Researcher: The target is a 3-hydroxyacyl-CoA dehydrogenase C-terminal domain-containing protein from Bacteroidota: MKIVVLADEVSFDTIRQLDTEAAWVRITDEKEFALHADADAWFDLSENAMSNNHPAAAIPLFIHAVTDVLPSNKKAIRINAWKGFLENESWEVAGELNDLEKAILSHLNKNTIICANEPGFISARIIAMIINEAYYAKGENVSTEAEIDTAMKLGTNYPYGPFEWAQKIGVQNIYALLKKLSLQDSRYNPAPLLIKTAAA

The starting design is an 81-residue minibinder: MMTREELFQRMSKLFPDASEESIEEFAKIAAKKGISEKAFERAQQKLKEKFFPNEEIEDFALALLLLIRFFLELLRESKKE

In silico complex, binder last:
Amino acid sequence: MKIVVLADEVSFDTIRQLDTEAAWVRITDEKEFALHADADAWFDLSENAMSNNHPAAAIPLFIHAVTDVLPSNKKAIRINAWKGFLENESWEVAGELNDLEKAILSHLNKNTIICANEPGFISARIIAMIINEAYYAKGENVSTEAEIDTAMKLGTNYPYGPFEWAQKIGVQNIYALLKKLSLQDSRYNPAPLLIKTAAA
Amino acid sequence: MMTREELFQRMSKLFPDASEESIEEFAKIAAKKGISEKAFERAQQKLKEKFFPNEEIEDFALALLLLIRFFLELLRESKKE
């Protein structure tokens, strides 16, 4: 199986561990996908994957897109490739999953959770809301990062507190998701300190 | 000021689906910060007014989010005093 991945070195090294016997090819420009029309799958894990131009082909296309949703004219499967999420036993996916895409995900040993084509899947929305509440508390000077992260890690199955999650995922990614969701629901309004931190 | 035990018992009743370990840690922090019964009652009332959208969320993940929101509201109400 040949799998072509547009990614930085860290993301590439992470995803290729899912199948050490597959032929993994790293590319750095979306135009290079056309050189690999013999691949069994294409992954675009770049920060702007939804806006990249992907050549028309009968090859399963998986794109990293948590905030951005598929337009009606784009045939791809959205996945969450935020730091720490590719390693999950289950992947949340959105898009039209046919037999080819299912075969690729099964080969990578992933359970799939089928989500609607909406911002934030399921788990990304939850994590973003938790991080947002933590930023409200810190910005209002009613609690500290250490107290909040400690409370979240104690007595739960979560390996990280909200500020540790924000560092791993990137505050700008959390802000982008909350901003998109807040257009239709003000309960997602980003905390003032989160906005300030994302603009730094 | 409410004791850690009082806070734990009251919060366990409000969030039966949250883990006891999480409730205990938040209760310890809240007791250290000093939460009056009046601040607790005001936070409890405001919890009813703060819903997030209906979503398919795992029960314990929703419970944790609601516990965090309540904990932060306890601190906000205590700060007004």

Where do they meet?

Modeller: The target offers a largely helical site, with nonpolar I126, M129, I130 and M152, charged R125, E133, E140 and R187, and exposed backbone at G155. The binder covers it mainly with helices 2 and 4 and the loop before helix 4. All structures and outcomes here are computed rather than measured, with binding changes reflecting how a structure predictor rates each interface.

Researcher: What does I to V at position 57, in that binder loop, do?

Modeller: The mutant scores level with the start, which remains the working design. The shorter valine loses contact with target I126, so that contact appears dispensable.

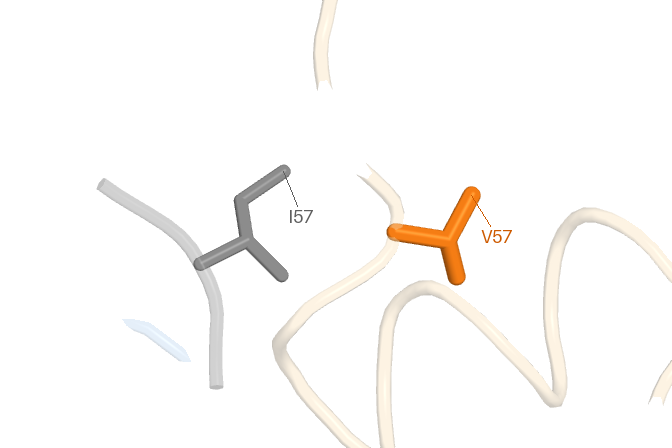
I to V at position 57, with the old binder overlaid on the new pose, the old side chain gray and the new orange; target residues, otherwise blue, are too distant to appear. Each close-up shows one of several predicted models, with close polar atoms joined by dashes; the discussion ignores those that don't recur across predictions.

Researcher: What about S to I at position 22, E to I at 56 and F to M at 71 together?

Modeller: Computed binding goes down, and the set is dropped. Binder S22, in helix 2, hydrogen bonds to the backbone of target G155, which an isoleucine side chain cannot do. Loop residue E56 only grazes target I122, and F71 in helix 4 has no consistent partner. The mutant cannot be placed reliably, so the cause stays uncertain.

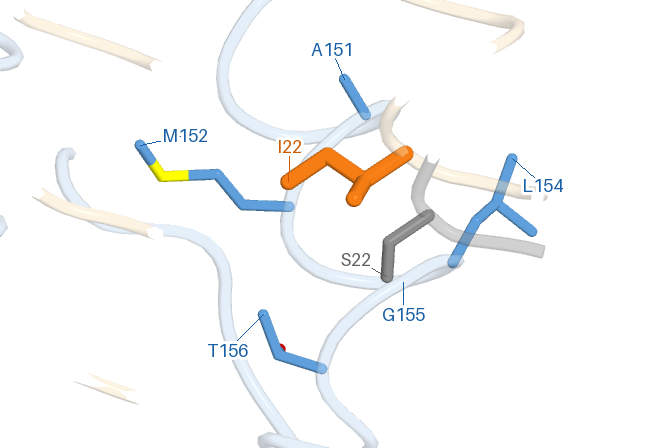
S to I at position 22, beside target A151, M152, L154, G155 and T156.

Researcher: And S to N at position 22 alone?

Modeller: This scores above the start and becomes the working design. Asparagine keeps the hydrogen bond to the backbone of target G155. Its longer, polar side chain may reach that backbone more comfortably, though no new contact explains the gain.

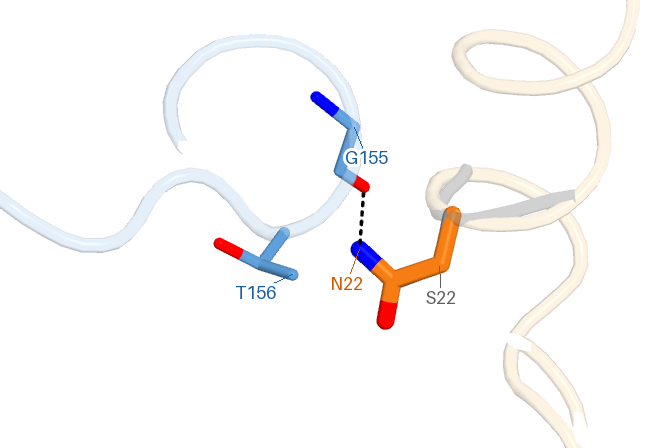
S to N at position 22, overlaid near target G155 and T156.

Researcher: How does E to K at position 56 fare?

Modeller: The modelled interaction hardly changes, so E56 stays. Lysine removes a negative charge near target E118 but finds no lasting partner, suggesting that the repulsion matters little.

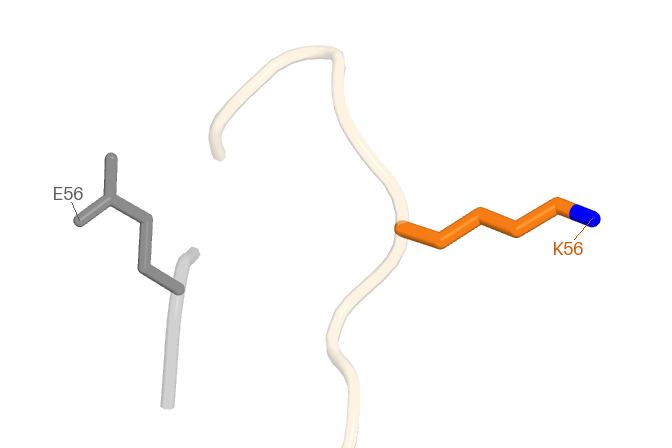
E to K at position 56, overlaid, with no target residue near enough to show.

Researcher: What happens with L to F at position 72, in helix 4?

Modeller: Computed binding goes up, and F72 is kept. Leucine touches target E133 and M152, while phenylalanine also reaches A134, A137 and I148. The larger ring seems to fill a mostly nonpolar hollow.

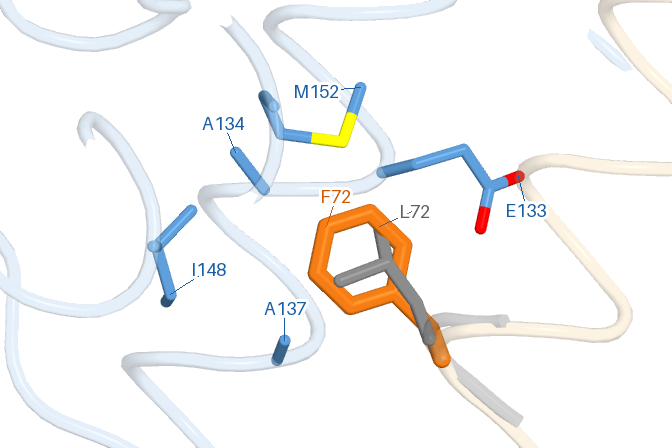
L to F at position 72, among target E133, A134, A137, I148 and M152.

Researcher: And I to L at position 29, in helix 2?

Modeller: It scores about the same, and the working design retains I29. Leucine keeps the contact with target A151 and adds L154, so touching more residues does not always help.

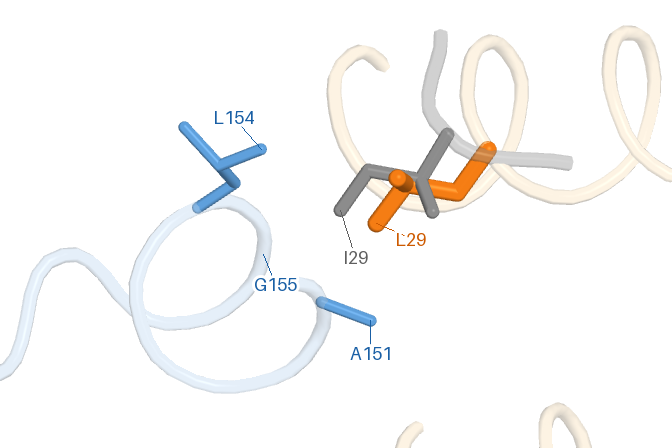
I to L at position 29, beside target A151, L154 and G155.

Researcher: What about A to E at position 61, in the loop?

Modeller: The modelled interaction gets stronger, so E61 is carried forward. Both side chains rest against target I126, and binder P53 loses its contact with target R187, so the contacts do not explain the gain. A negative charge might suit the neighbourhood of target R125.

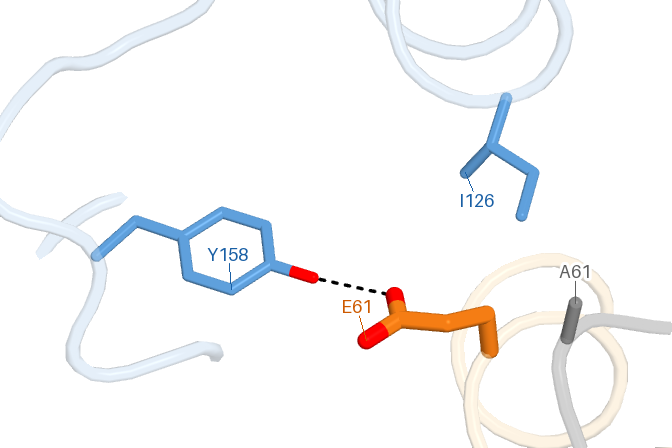
A to E at position 61, with target I126 and Y158.

Researcher: What does F to L at position 72 do in this background?

Modeller: It scores below the working design, and F72 stays. Leucine gives up target A134, A137 and I148, and a new contact between binder F71 and target M152 apparently cannot compensate. This supports the value of filling that hollow.

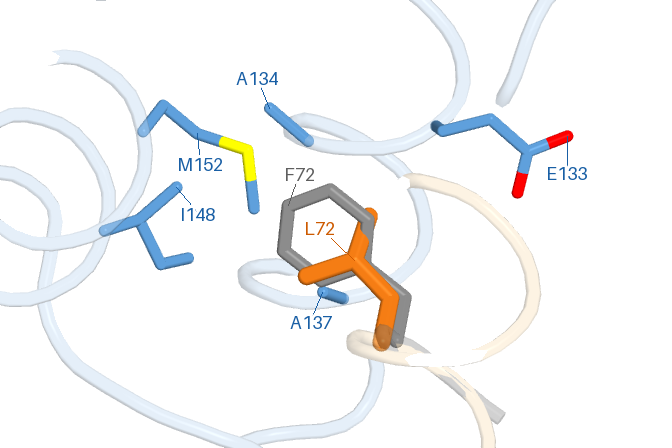
F to L at position 72, among target E133, A134, A137, I148 and M152.

Researcher: And R to Q at position 76, further along helix 4?

Modeller: Computed binding goes down sharply, so R76 remains. Glutamine still touches target V142 but loses the packing and salt bridge with target E140. A neutral polar group seems a poor substitute for a positive charge here.

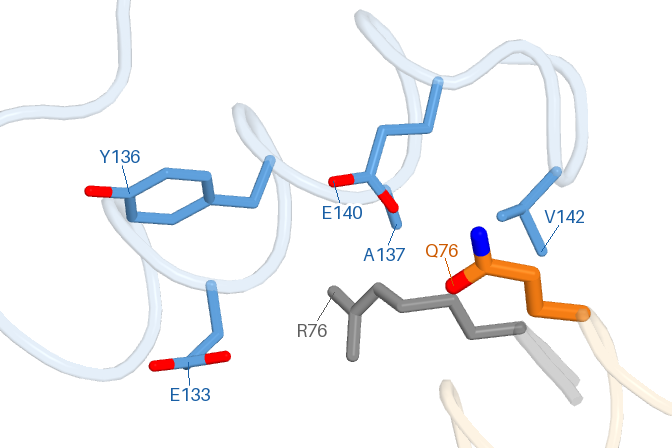
R to Q at position 76, near target E133, Y136, A137, E140 and V142.

Researcher: Take F to V at position 26, K to Q at 50 and E to D at 61 together.

Modeller: That mutant scores far below the working design and is discarded. In helix 2, F26 lies against target M152, G155 and T156, all of which valine loses. Position 50, in helix 3, has no regular contact either way, and D61 still touches target I126. Losing the ring is the likeliest cause, but it is not isolated.

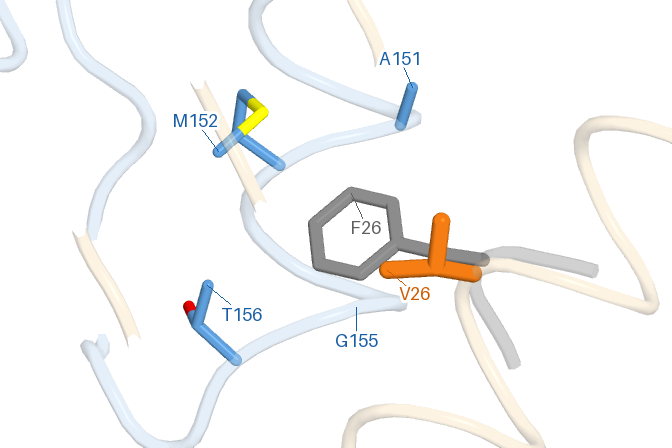
F to V at position 26, beside target A151, M152, G155 and T156.

Researcher: How about F to K at position 72?

Modeller: The modelled interaction gets much weaker, and phenylalanine is retained. There is no trustworthy pose to inspect, but putting a charge among target A134, A137, I148 and M152 is probably costly, even with E133 nearby.

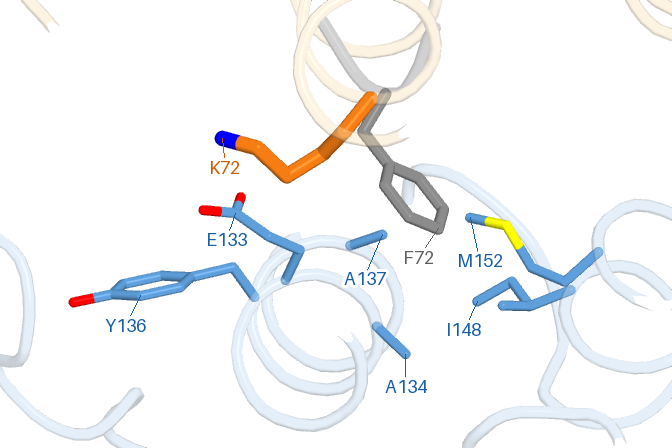
F to K at position 72, among target E133, A134, Y136, A137, I148 and M152.

Researcher: What comes of L to D at position 62, in the loop?

Modeller: Computed binding goes up, and D62 joins the working design. Leucine has no stable contact, whereas aspartate meets target I126. As at position 61, an acid may benefit from lying near target R125.

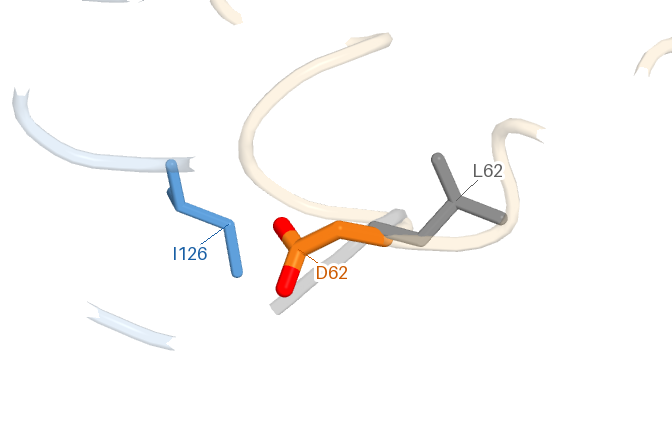
L to D at position 62, beside target I126.

Researcher: And E to A at position 25, E to K at 56 and I to W at 57?

Modeller: Computed binding holds roughly steady, and none is adopted. In helix 2, alanine touches target G155 as glutamate does. Neither loop position engages the target before or after, which may explain the tolerance.

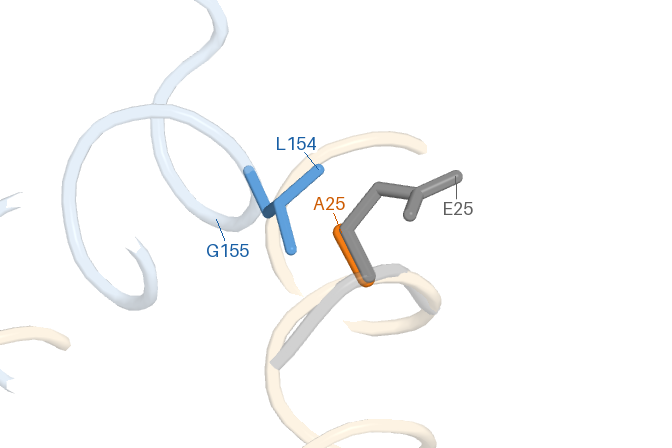
E to A at position 25, beside target L154 and G155.

Researcher: What does L to Q at position 64, in helix 4, do?

Modeller: It scores far below the working design, which keeps L64. Leucine sits against target T156 and Y158, while glutamine only brushes them and G155. Binder N22 also loses its hydrogen bond to target G155, so this nonpolar packing may help seat helix 2 as well.

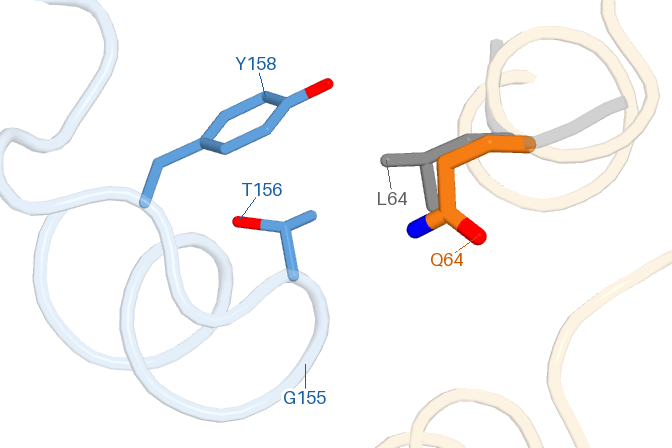
L to Q at position 64, near target G155, T156 and Y158.

Researcher: Within the loop, what about E to K at position 58, F to I at 60 and D to M at 62?

Modeller: The modelled interaction gets weaker, and all three are left out. Position 58 loses target R187, position 62 loses target I126, and position 60 stays unengaged. Removing two acids near target arginines could be responsible, though the effects cannot be separated.

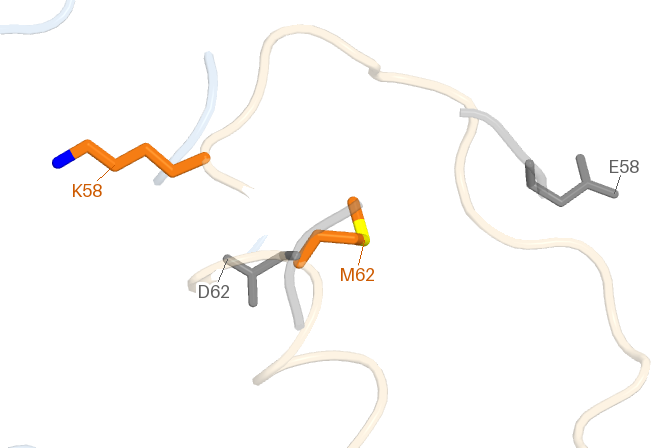
E to K at position 58 and D to M at 62, overlaid, with no target residue near enough to show.

Researcher: And R to A at position 69, in helix 4?

Modeller: Computed binding goes down steeply, so R69 stays. Arginine lies against target E133 and forms a salt bridge with it, and alanine does neither. Binder K50 pairs with E133 instead, but apparently cannot replace the arginine.

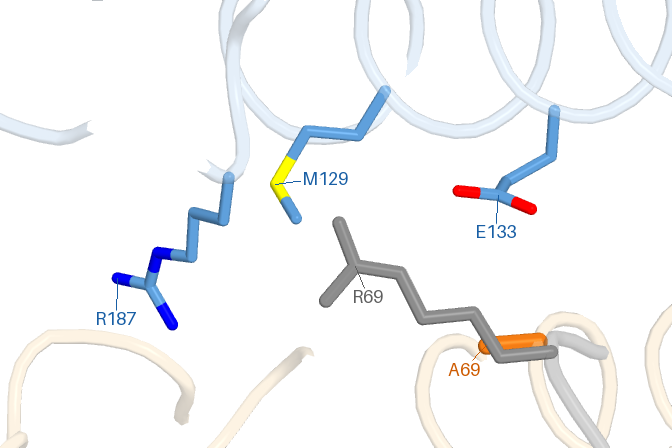
R to A at position 69, near target M129, E133 and R187.

Researcher: How do I to W at position 57, L to V at 65 and I to V at 68 fare together?

Modeller: The mutant scores above the working design and replaces it. W57 has no persistent contact. In helix 4, V65 keeps target M129 and trades I130 for I126, while V68 keeps target I130 and M152 but loses T156. Binder L64 now reaches target I130, binder E25 reaches target L154, and binder R69 hydrogen bonds to the backbone of target R187. The smaller valines may let the helix settle differently, but no single mutation can take the credit.

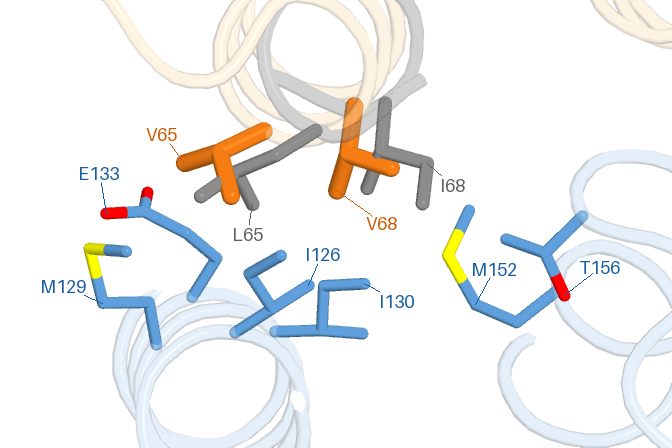
I to V at position 68 and L to V at 65, with target I126, M129, I130, E133, M152 and T156.

Researcher: What about F to Y at position 26?

Modeller: The modelled interaction gets far weaker, and F26 is kept. Tyrosine holds on to target G155 but loses M152 and T156, and binder V68 loses target I130. The added hydroxyl probably fits poorly in a snug space and displaces the ring.

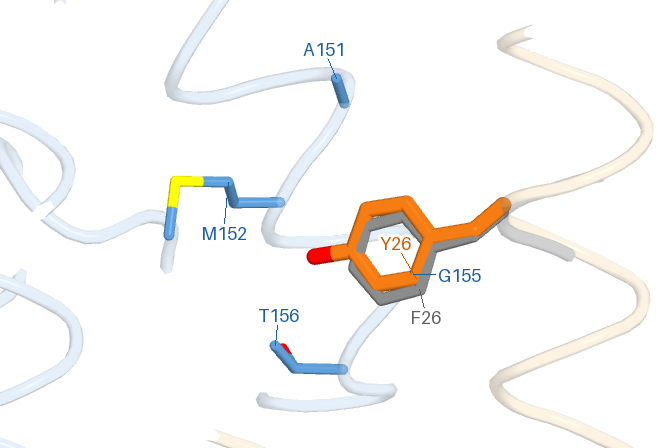
F to Y at position 26, beside target A151, M152, G155 and T156.

Researcher: Which design comes out best overall?

Modeller: The one carrying N22, W57, E61, D62, V65, V68 and F72, which scores far above the start and has a confidently predicted interface: MMTREELFQRMSKLFPDASEENIEEFAKIAAKKGISEKAFERAQQKLKEKFFPNEEWEDFEDALVLLVRFFFELLRESKKE

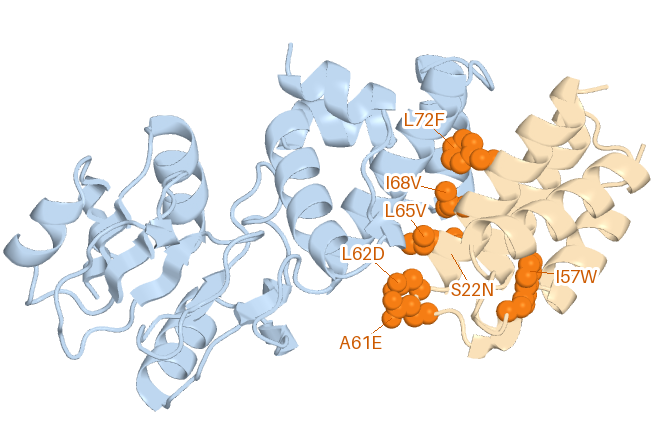
The whole final complex, with the target pale blue, the binder pale orange and side chains that differ from the start as orange spheres.

Researcher: So what does this target want from a binder?

Modeller: The predictions favor a closely fitted nonpolar core. That means phenylalanine at binder position 72 against target A134, A137, I148 and M152, phenylalanine at 26 against M152, G155 and T156, and leucine at 64 against I130, T156 and Y158. Valines at binder positions 65 and 68 are supported only as a set with W57.

Around that core, they favor binder arginines at 69 and 76 to pair with target E133 and E140, and asparagine at 22 to hydrogen bond to the target backbone at G155 and T156. Acids suit binder positions 61 and 62, with D62 forming a salt bridge to target R125 in the final model.

They disfavor a smaller or positively charged side chain at 72, added polarity at 26 or 64, and the loss of either arginine. Binder positions 29, 56 and 57 appear more forgiving.